Mutating a nanobody against a Synergistota 4Fe-4S protein

The target was a 4Fe-4S Mo/W bis-MGD-type domain-containing protein from Synergistota.

Target sequence: MIEKEFTCVVCPNGCSIKVGYEEGTPPKLISAEGARCPRGKSWAKQEIENPMRTFSSSVIVSGGDFLEASVRLTKPIPLAKIFEVMAEIKKIRLAAPLAIGDVVLANPAGTETEVIVTRNVPVKRQAL

Starting nanobody, numbered sequentially: QVQLVESGGGLVQAGDSLRLSCAASGRTFSIIFMAWFRQAPGKEREFVAAIFWSDGRTYYADSVRGRFTISKDNAKNTVNLRMNSLKSEDTAIYYCAALVEVEDSGGQLLDSELYWGQGTQVTVSS

Every structure and effect described here comes from computer prediction, not from measurement.

1. We began with the starting nanobody as the template, the best design so far, and changed arginine 57 to asparagine and leucine 114 to arginine. In CDR2, Arg57 had rested on the target's Phe6 and Tyr21 and held its Glu47 by a salt bridge and a backbone hydrogen bond. In CDR3, Leu114 had touched the target's Ile82 and Met86. The calculation disfavored this mutant and could not place it reliably. Either a shorter reach at 57 or a charge against nonpolar residues at 114 might have been responsible.

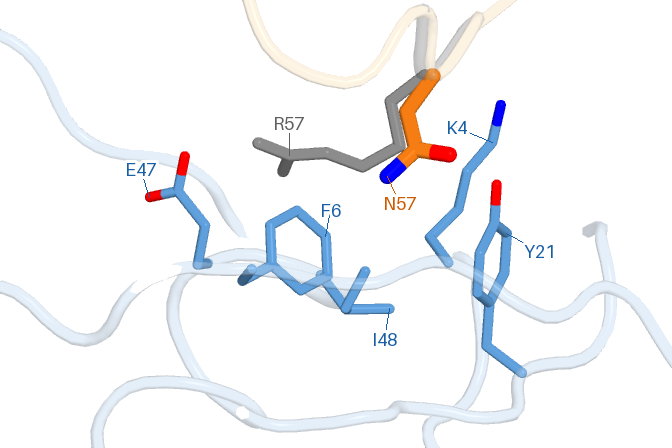
Arginine 57 to asparagine, overlaid on the template's pose near target Phe6, Tyr21 and Glu47, with the old side chain gray, the new one orange and target residues blue. The close-ups each come from a single predicted structure, whose polar contacts are dashed; only those that persist from model to model count as bonds in the text.

2. The next mutant combined arginine 57 to serine with serine 112 to tyrosine, a CDR3 position whose backbone had been hydrogen bonded to that of the target's Ser56. The pair was predicted to be strongly deleterious, and the binding mode was uncertain. Serine could not have kept the arginine's salt bridge, though the bulky tyrosine may also have interfered.

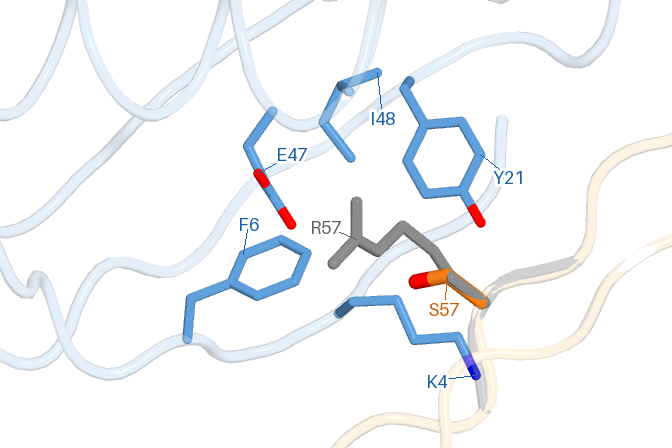
Arginine 57 to serine, overlaid on the template's pose near target Phe6, Tyr21 and Glu47.

3. Then came arginine 57 to asparagine alone, at the contact with the target's Phe6, Tyr21 and Glu47. It was strongly disfavored by the calculation, again with no dependable placement. This one mutation was enough to do the damage, presumably because asparagine lacks both arginine's length and its charge.

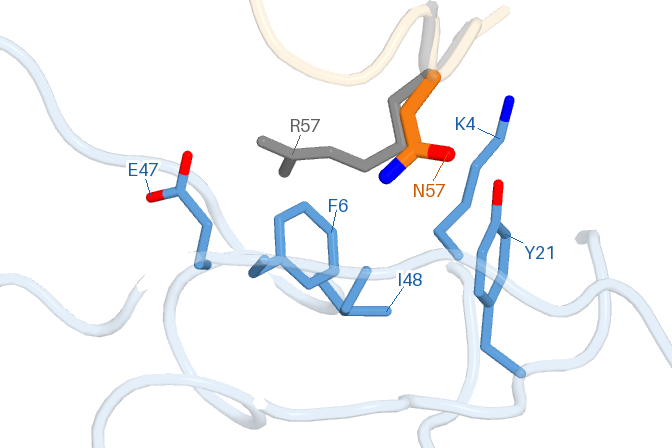
Arginine 57 to asparagine, overlaid on the template's pose near target Lys4, Phe6 and Glu47.

4. Nearby in CDR2, we changed tyrosine 59 to leucine. The tyrosine had lain against the target's Pro27, Ile48 and Pro51 and hydrogen bonded to the backbone of its Glu47 and Ile48. The mutation was predicted to be deleterious, and no trustworthy complex emerged. Leucine is nonpolar but has neither the ring nor the hydroxyl, which probably mattered here.

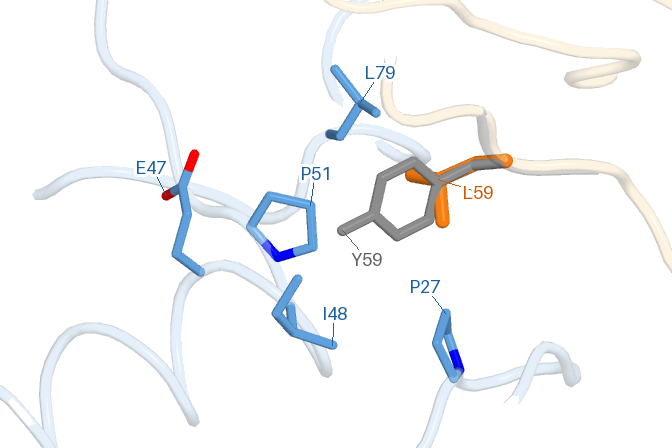
Tyrosine 59 to leucine, overlaid on the template's pose near target Pro27, Ile48 and Pro51.

5. Still in CDR2, we changed phenylalanine 52 to methionine and aspartate 55 to asparagine. Phe52 had contacted the target's Pro51, Arg53 and Leu79, while Asp55 had touched the target's Phe6 and made a backbone hydrogen bond to its Lys4. The calculation favored this mutant, and it became the template. Asn55 kept those contacts, and Met52 kept only Leu79. The nanobody shifted, bringing its Phe33 onto the target's Phe83 and Met86, and its Phe37 onto Met86 too. Flexible methionine may have allowed better seating on this nonpolar helix, but the two mutations were not separated.

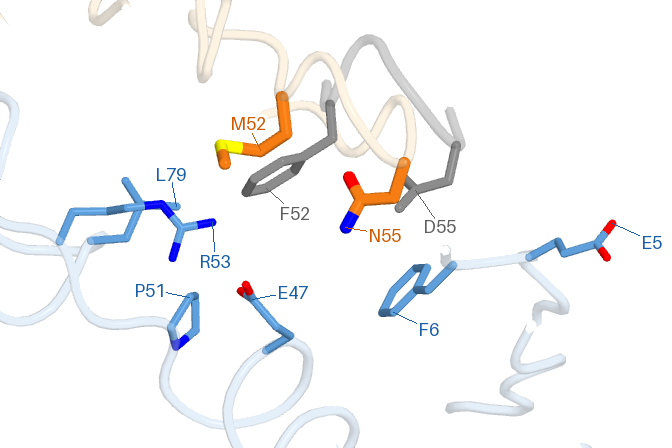
Phenylalanine 52 to methionine and aspartate 55 to asparagine, with target Phe6, Pro51, Arg53 and Leu79.

6. To that template we added serine 54 to asparagine in CDR2 and glutamate 113 to arginine in CDR3. Ser54 had made no consistent contact, and Glu113 had only grazed the target's Ser56. Together they were predicted to be beneficial, and both were carried forward. Asn54 now brushed the target's Phe6, Glu47 and Arg53, while Arg113 still only grazed Ser56. Such light contacts did not clearly explain the gain.

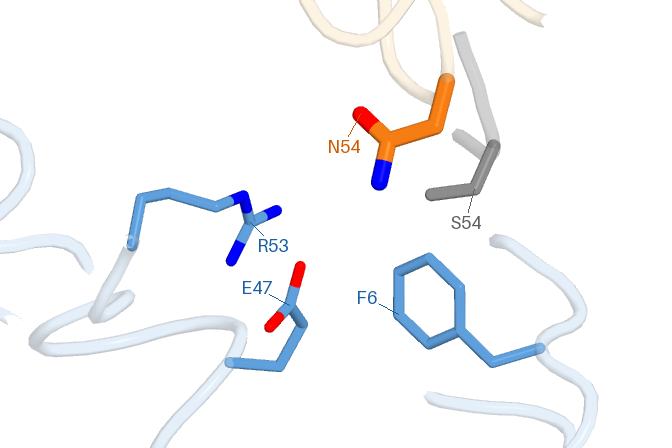
Serine 54 to asparagine, with target Phe6, Glu47 and Arg53.

7. We next changed isoleucine 32 to glutamine and arginine 57 to leucine. Ile32, in CDR1, had leaned on the target's Arg53, and Arg57 by now formed a salt bridge with the target's Glu23 and touched its Pro27. The calculation strongly disfavored the pair. Gln32 hardly reached Arg53, whereas Leu57 settled among the target's Lys4, Phe6, Tyr21, Glu47 and Ile48. The nanobody moved, and its Phe33 lost the target's Phe83 and Met86. The new packing apparently could not make up for the lost salt bridge and helix contacts.

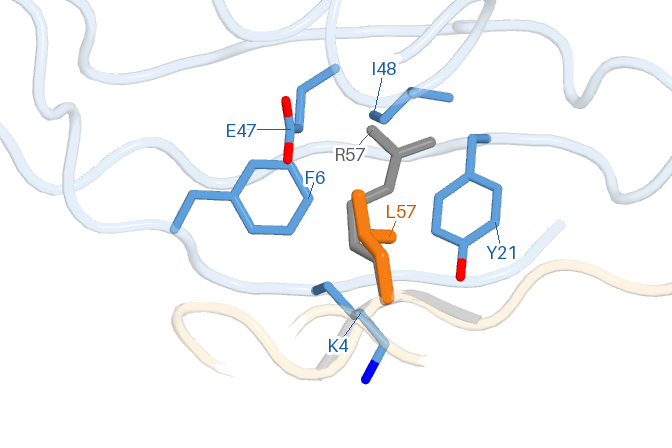
Arginine 57 to leucine, with the template overlaid on the mutant's pose near target Phe6, Tyr21 and Ile48.

8. Another mutant paired isoleucine 32 to histidine with asparagine 55 to aspartate. The old residues had rested on the target's Arg53 and skimmed its Lys4, respectively. This was predicted to be neutral, so the template stayed. His32 made no lasting contact, while Asp55 regained the backbone hydrogen bond to Lys4 and lay against the target's Phe6. Either a loss and a gain canceled, or neither mattered much.

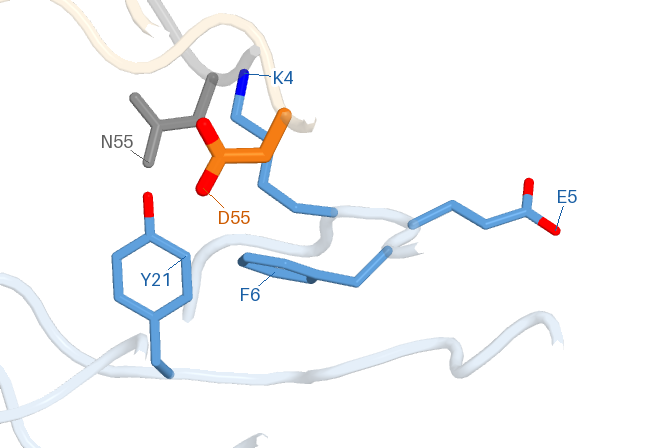
Asparagine 55 to aspartate, with target Lys4, Glu5, Phe6 and Tyr21.

9. We then tried phenylalanine 33 to alanine with asparagine 55 to glycine. Phe33, in CDR1, had covered the target's Leu79, Ile82, Phe83 and Met86, whereas Asn55 had only skimmed its Lys4. The mutant was predicted to be highly deleterious, and its position on the target was unresolved. Removing a large ring from a hydrophobic patch seemed the likelier cause, though this pair alone could not establish it.

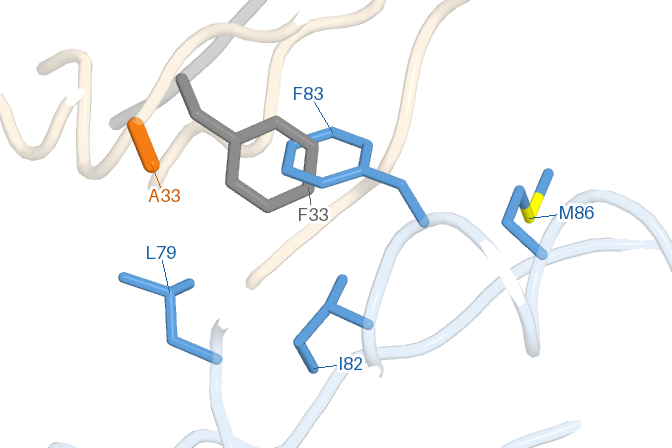
Phenylalanine 33 to alanine, with target Leu79, Ile82, Phe83 and Met86.

10. At the same helix contact we changed phenylalanine 33 to proline, along with arginine 113 to glycine at the light contact with the target's Ser56. This was heavily disfavored by the calculation. Pro33 retained only the target's Phe83, and Gly113 had no regular partner. As the nanobody shifted, its framework Glu44 and Arg45 lost the target's Lys91 and Lys90. Proline was probably too small to cover the patch, although the glycine may have contributed.

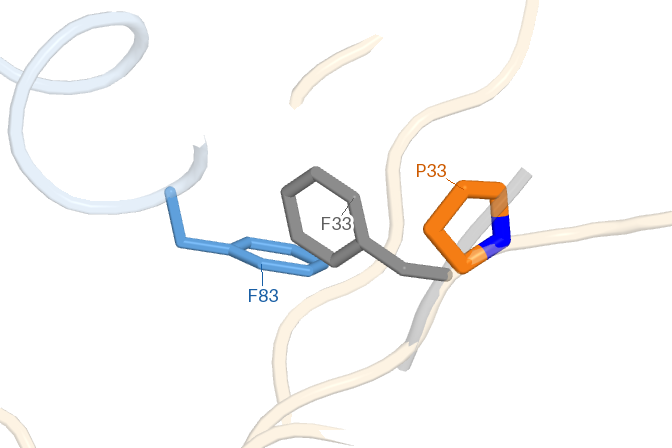
Phenylalanine 33 to proline, with the template overlaid on the mutant's pose near target Phe83.

11. Next was asparagine 55 to glycine alone, at the position skimming the target's Lys4. It was predicted to be beneficial and gave us a new template. Gly55 itself only brushed the target's Lys4, Glu5 and Phe6. However, the neighboring Asn54 now lay against the target's Thr7 and hydrogen bonded to its backbone, and the nanobody's Arg57 gained contact with Phe6. Glycine's backbone freedom probably let CDR2 fit this strand more closely. The result also pointed to Ala33 as the problem in mutant 9.

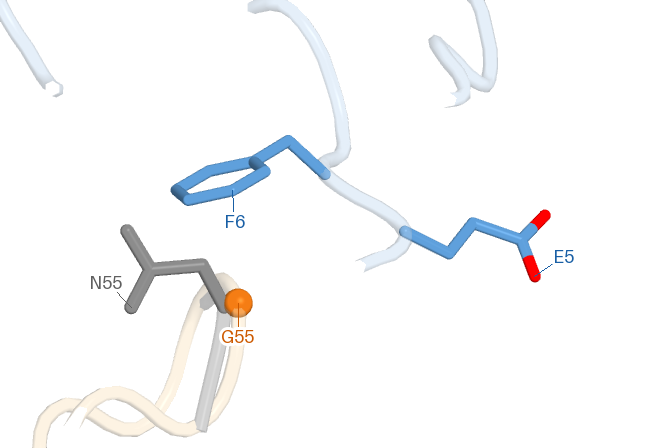
Asparagine 55 to glycine, with the template overlaid on the mutant's pose near target Glu5 and Phe6.

12. With glycine in place, we changed asparagine 54 to serine and arginine 113 to glutamate, restoring both starting residues. Asn54 had engaged the target's Phe6 and Thr7, and Arg113 had grazed its Ser56. The calculation strongly disfavored the reversal. Ser54 only brushed Phe6, the Thr7 hydrogen bond was gone, and the nanobody's Arg57 lost the target's Phe6 and Tyr21. Glu113 still grazed Ser56. The contacts suggested that serine was too short, but a charge effect at 113 could not be excluded.

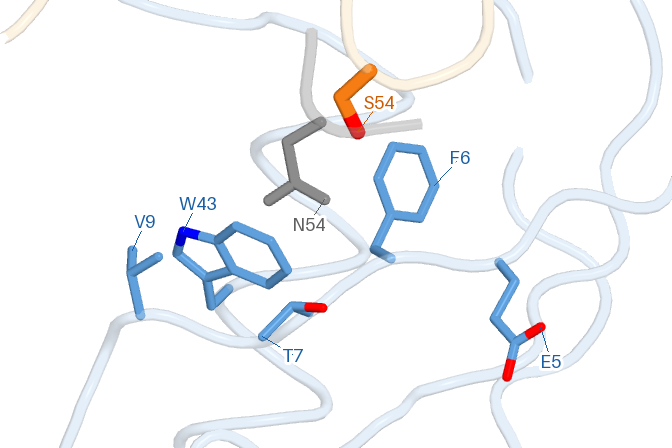
Asparagine 54 to serine, with target Phe6, Thr7, Val9 and Trp43.

13. We also combined phenylalanine 33 to alanine with asparagine 54 to serine, at the contacts with the target's Leu79 to Met86 helix and its Phe6 and Thr7. The predicted effect was severely deleterious, with no reliable docking arrangement. Both patches were probably weakened, in unknown proportions.

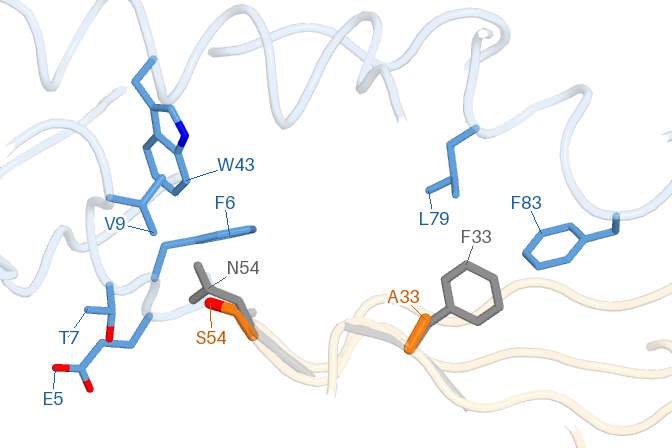
Phenylalanine 33 to alanine and asparagine 54 to serine, overlaid on the template's pose near target Phe6, Thr7, Leu79 and Phe83.

14. The following mutant carried isoleucine 32 to valine and arginine 57 to glycine. Ile32 had touched the target's Arg53. Arg57 had lain on the target's Phe6 and Tyr21, paired with its Glu23 and hydrogen bonded to its Ile48 backbone. The calculation strongly disfavored this combination. Val32 kept its contact, but Gly57 held nothing consistently, and the nanobody's Asn54 lost the target's Thr7. That suggested the arginine also helped hold the rest of the loop in place.

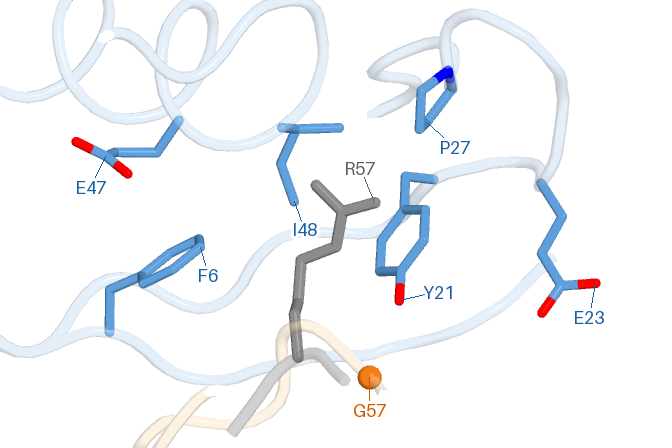
Arginine 57 to glycine, with target Phe6, Tyr21, Glu23 and Ile48.

15. In CDR3, we changed leucine 99 to phenylalanine and leucine 114 to phenylalanine. Both leucines had touched the target's Phe55, and Leu114 had also met its Ser57 and Met86 and hydrogen bonded backbone to backbone with its Ser56. This was predicted to be strongly deleterious, and the complex could not be modeled with confidence. Two rigid rings may have crowded a space that suited leucine.

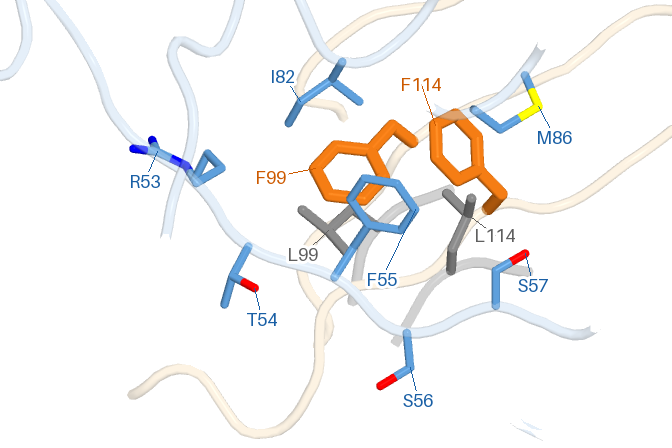
Leucine 99 to phenylalanine and leucine 114 to phenylalanine, with target Phe55, Ser56, Ser57 and Met86.

16. We then paired arginine 57 to alanine, at the contact with the target's Phe6, Tyr21 and Glu23, with leucine 99 to tryptophan, beside its Phe55. The mutant was sharply disfavored by the calculation and bound in a different modeled orientation. Ala57 had no stable contact, while Trp99 touched the target's Phe55 and Ile82. Losing the arginine could have sufficed, so the tryptophan's own effect remained uncertain.

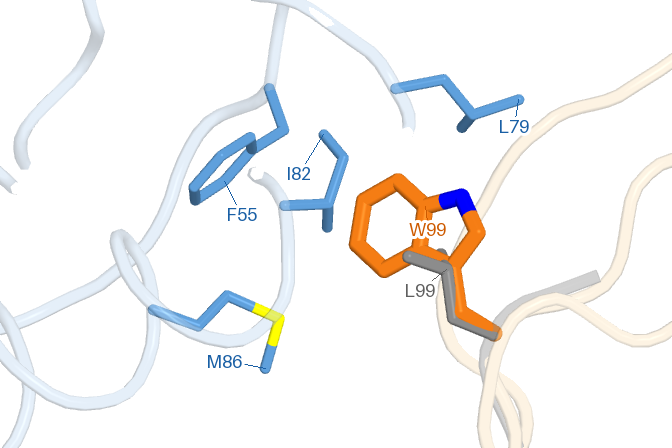
Leucine 99 to tryptophan, with the template overlaid on the mutant's pose near target Phe55, Leu79, Ile82 and Met86.

17. We changed leucine 114 to glutamate on its own, where the leucine had met the target's Phe55, Ser56, Ser57 and Met86. The mutation was predicted to be strongly deleterious. Glu114 still touched Met86, and it gained a hydrogen bond to Ser57 and a salt bridge with the target's Lys90. But it lost Phe55 and the backbone bond to Ser56, and the nanobody's Phe37 lost Met86. The new polar bonds probably could not repay these losses and the cost of stripping water from a charge.

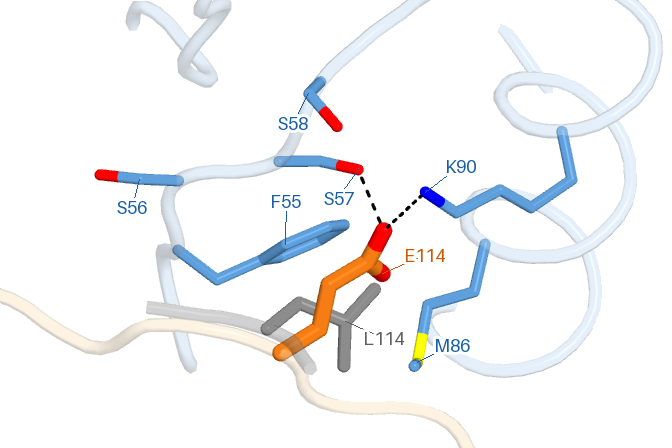
Leucine 114 to glutamate, with target Phe55, Ser56, Ser57, Met86 and Lys90.

The best design overall was mutant 11, which the calculation strongly favored over the start and modeled with a confident interface. It carried phenylalanine 52 to methionine, serine 54 to asparagine, aspartate 55 to glycine and glutamate 113 to arginine.

Final sequence: QVQLVESGGGLVQAGDSLRLSCAASGRTFSIIFMAWFRQAPGKEREFVAAIMWNGGRTYYADSVRGRFTISKDNAKNTVNLRMNSLKSEDTAIYYCAALVEVEDSGGQLLDSRLYWGQGTQVTVSS

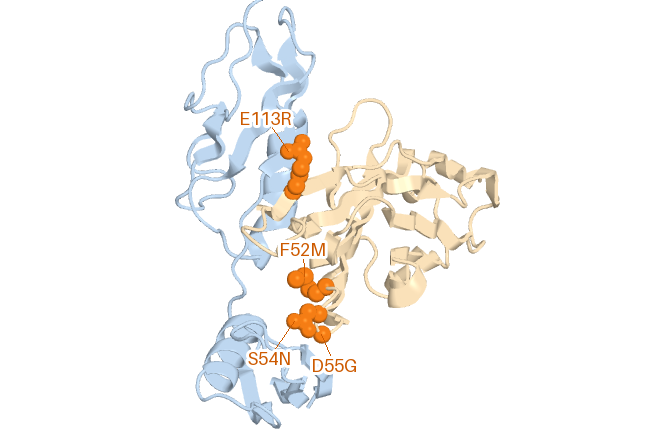
The final complex, with the target pale blue, the nanobody pale orange and the side chains that differ from the start as orange spheres.

So what did this target want? The predictions favored broad hydrophobic cover of its Leu79, Ile82, Phe83 and Met86, with the nanobody's aromatic Phe33 spanning the patch, helped by Met52, Tyr59 and framework Phe37, Phe47 and Trp116. In CDR2, they favored a long, positive Arg57 reaching across the target's Phe6 and Tyr21 to its Glu23, and a flexible Gly55 beside an Asn54 that could hydrogen bond to the target's Thr7 backbone. In CDR3, they favored leucines at 99 and 114 against the target's Phe55, with the backbone at 112 and 114 bonded to its Ser56. Position 32 seemed more tolerant, and the separate values of Met52, Asn54 and Arg113 were never isolated.

The single mutations argued against shortening the nanobody's Arg57, trading its Tyr59 for leucine or putting a negative charge at 114, even one that made a salt bridge. With less certainty, the paired mutations argued against small residues at 33 and aromatic bulk at 99 and 114.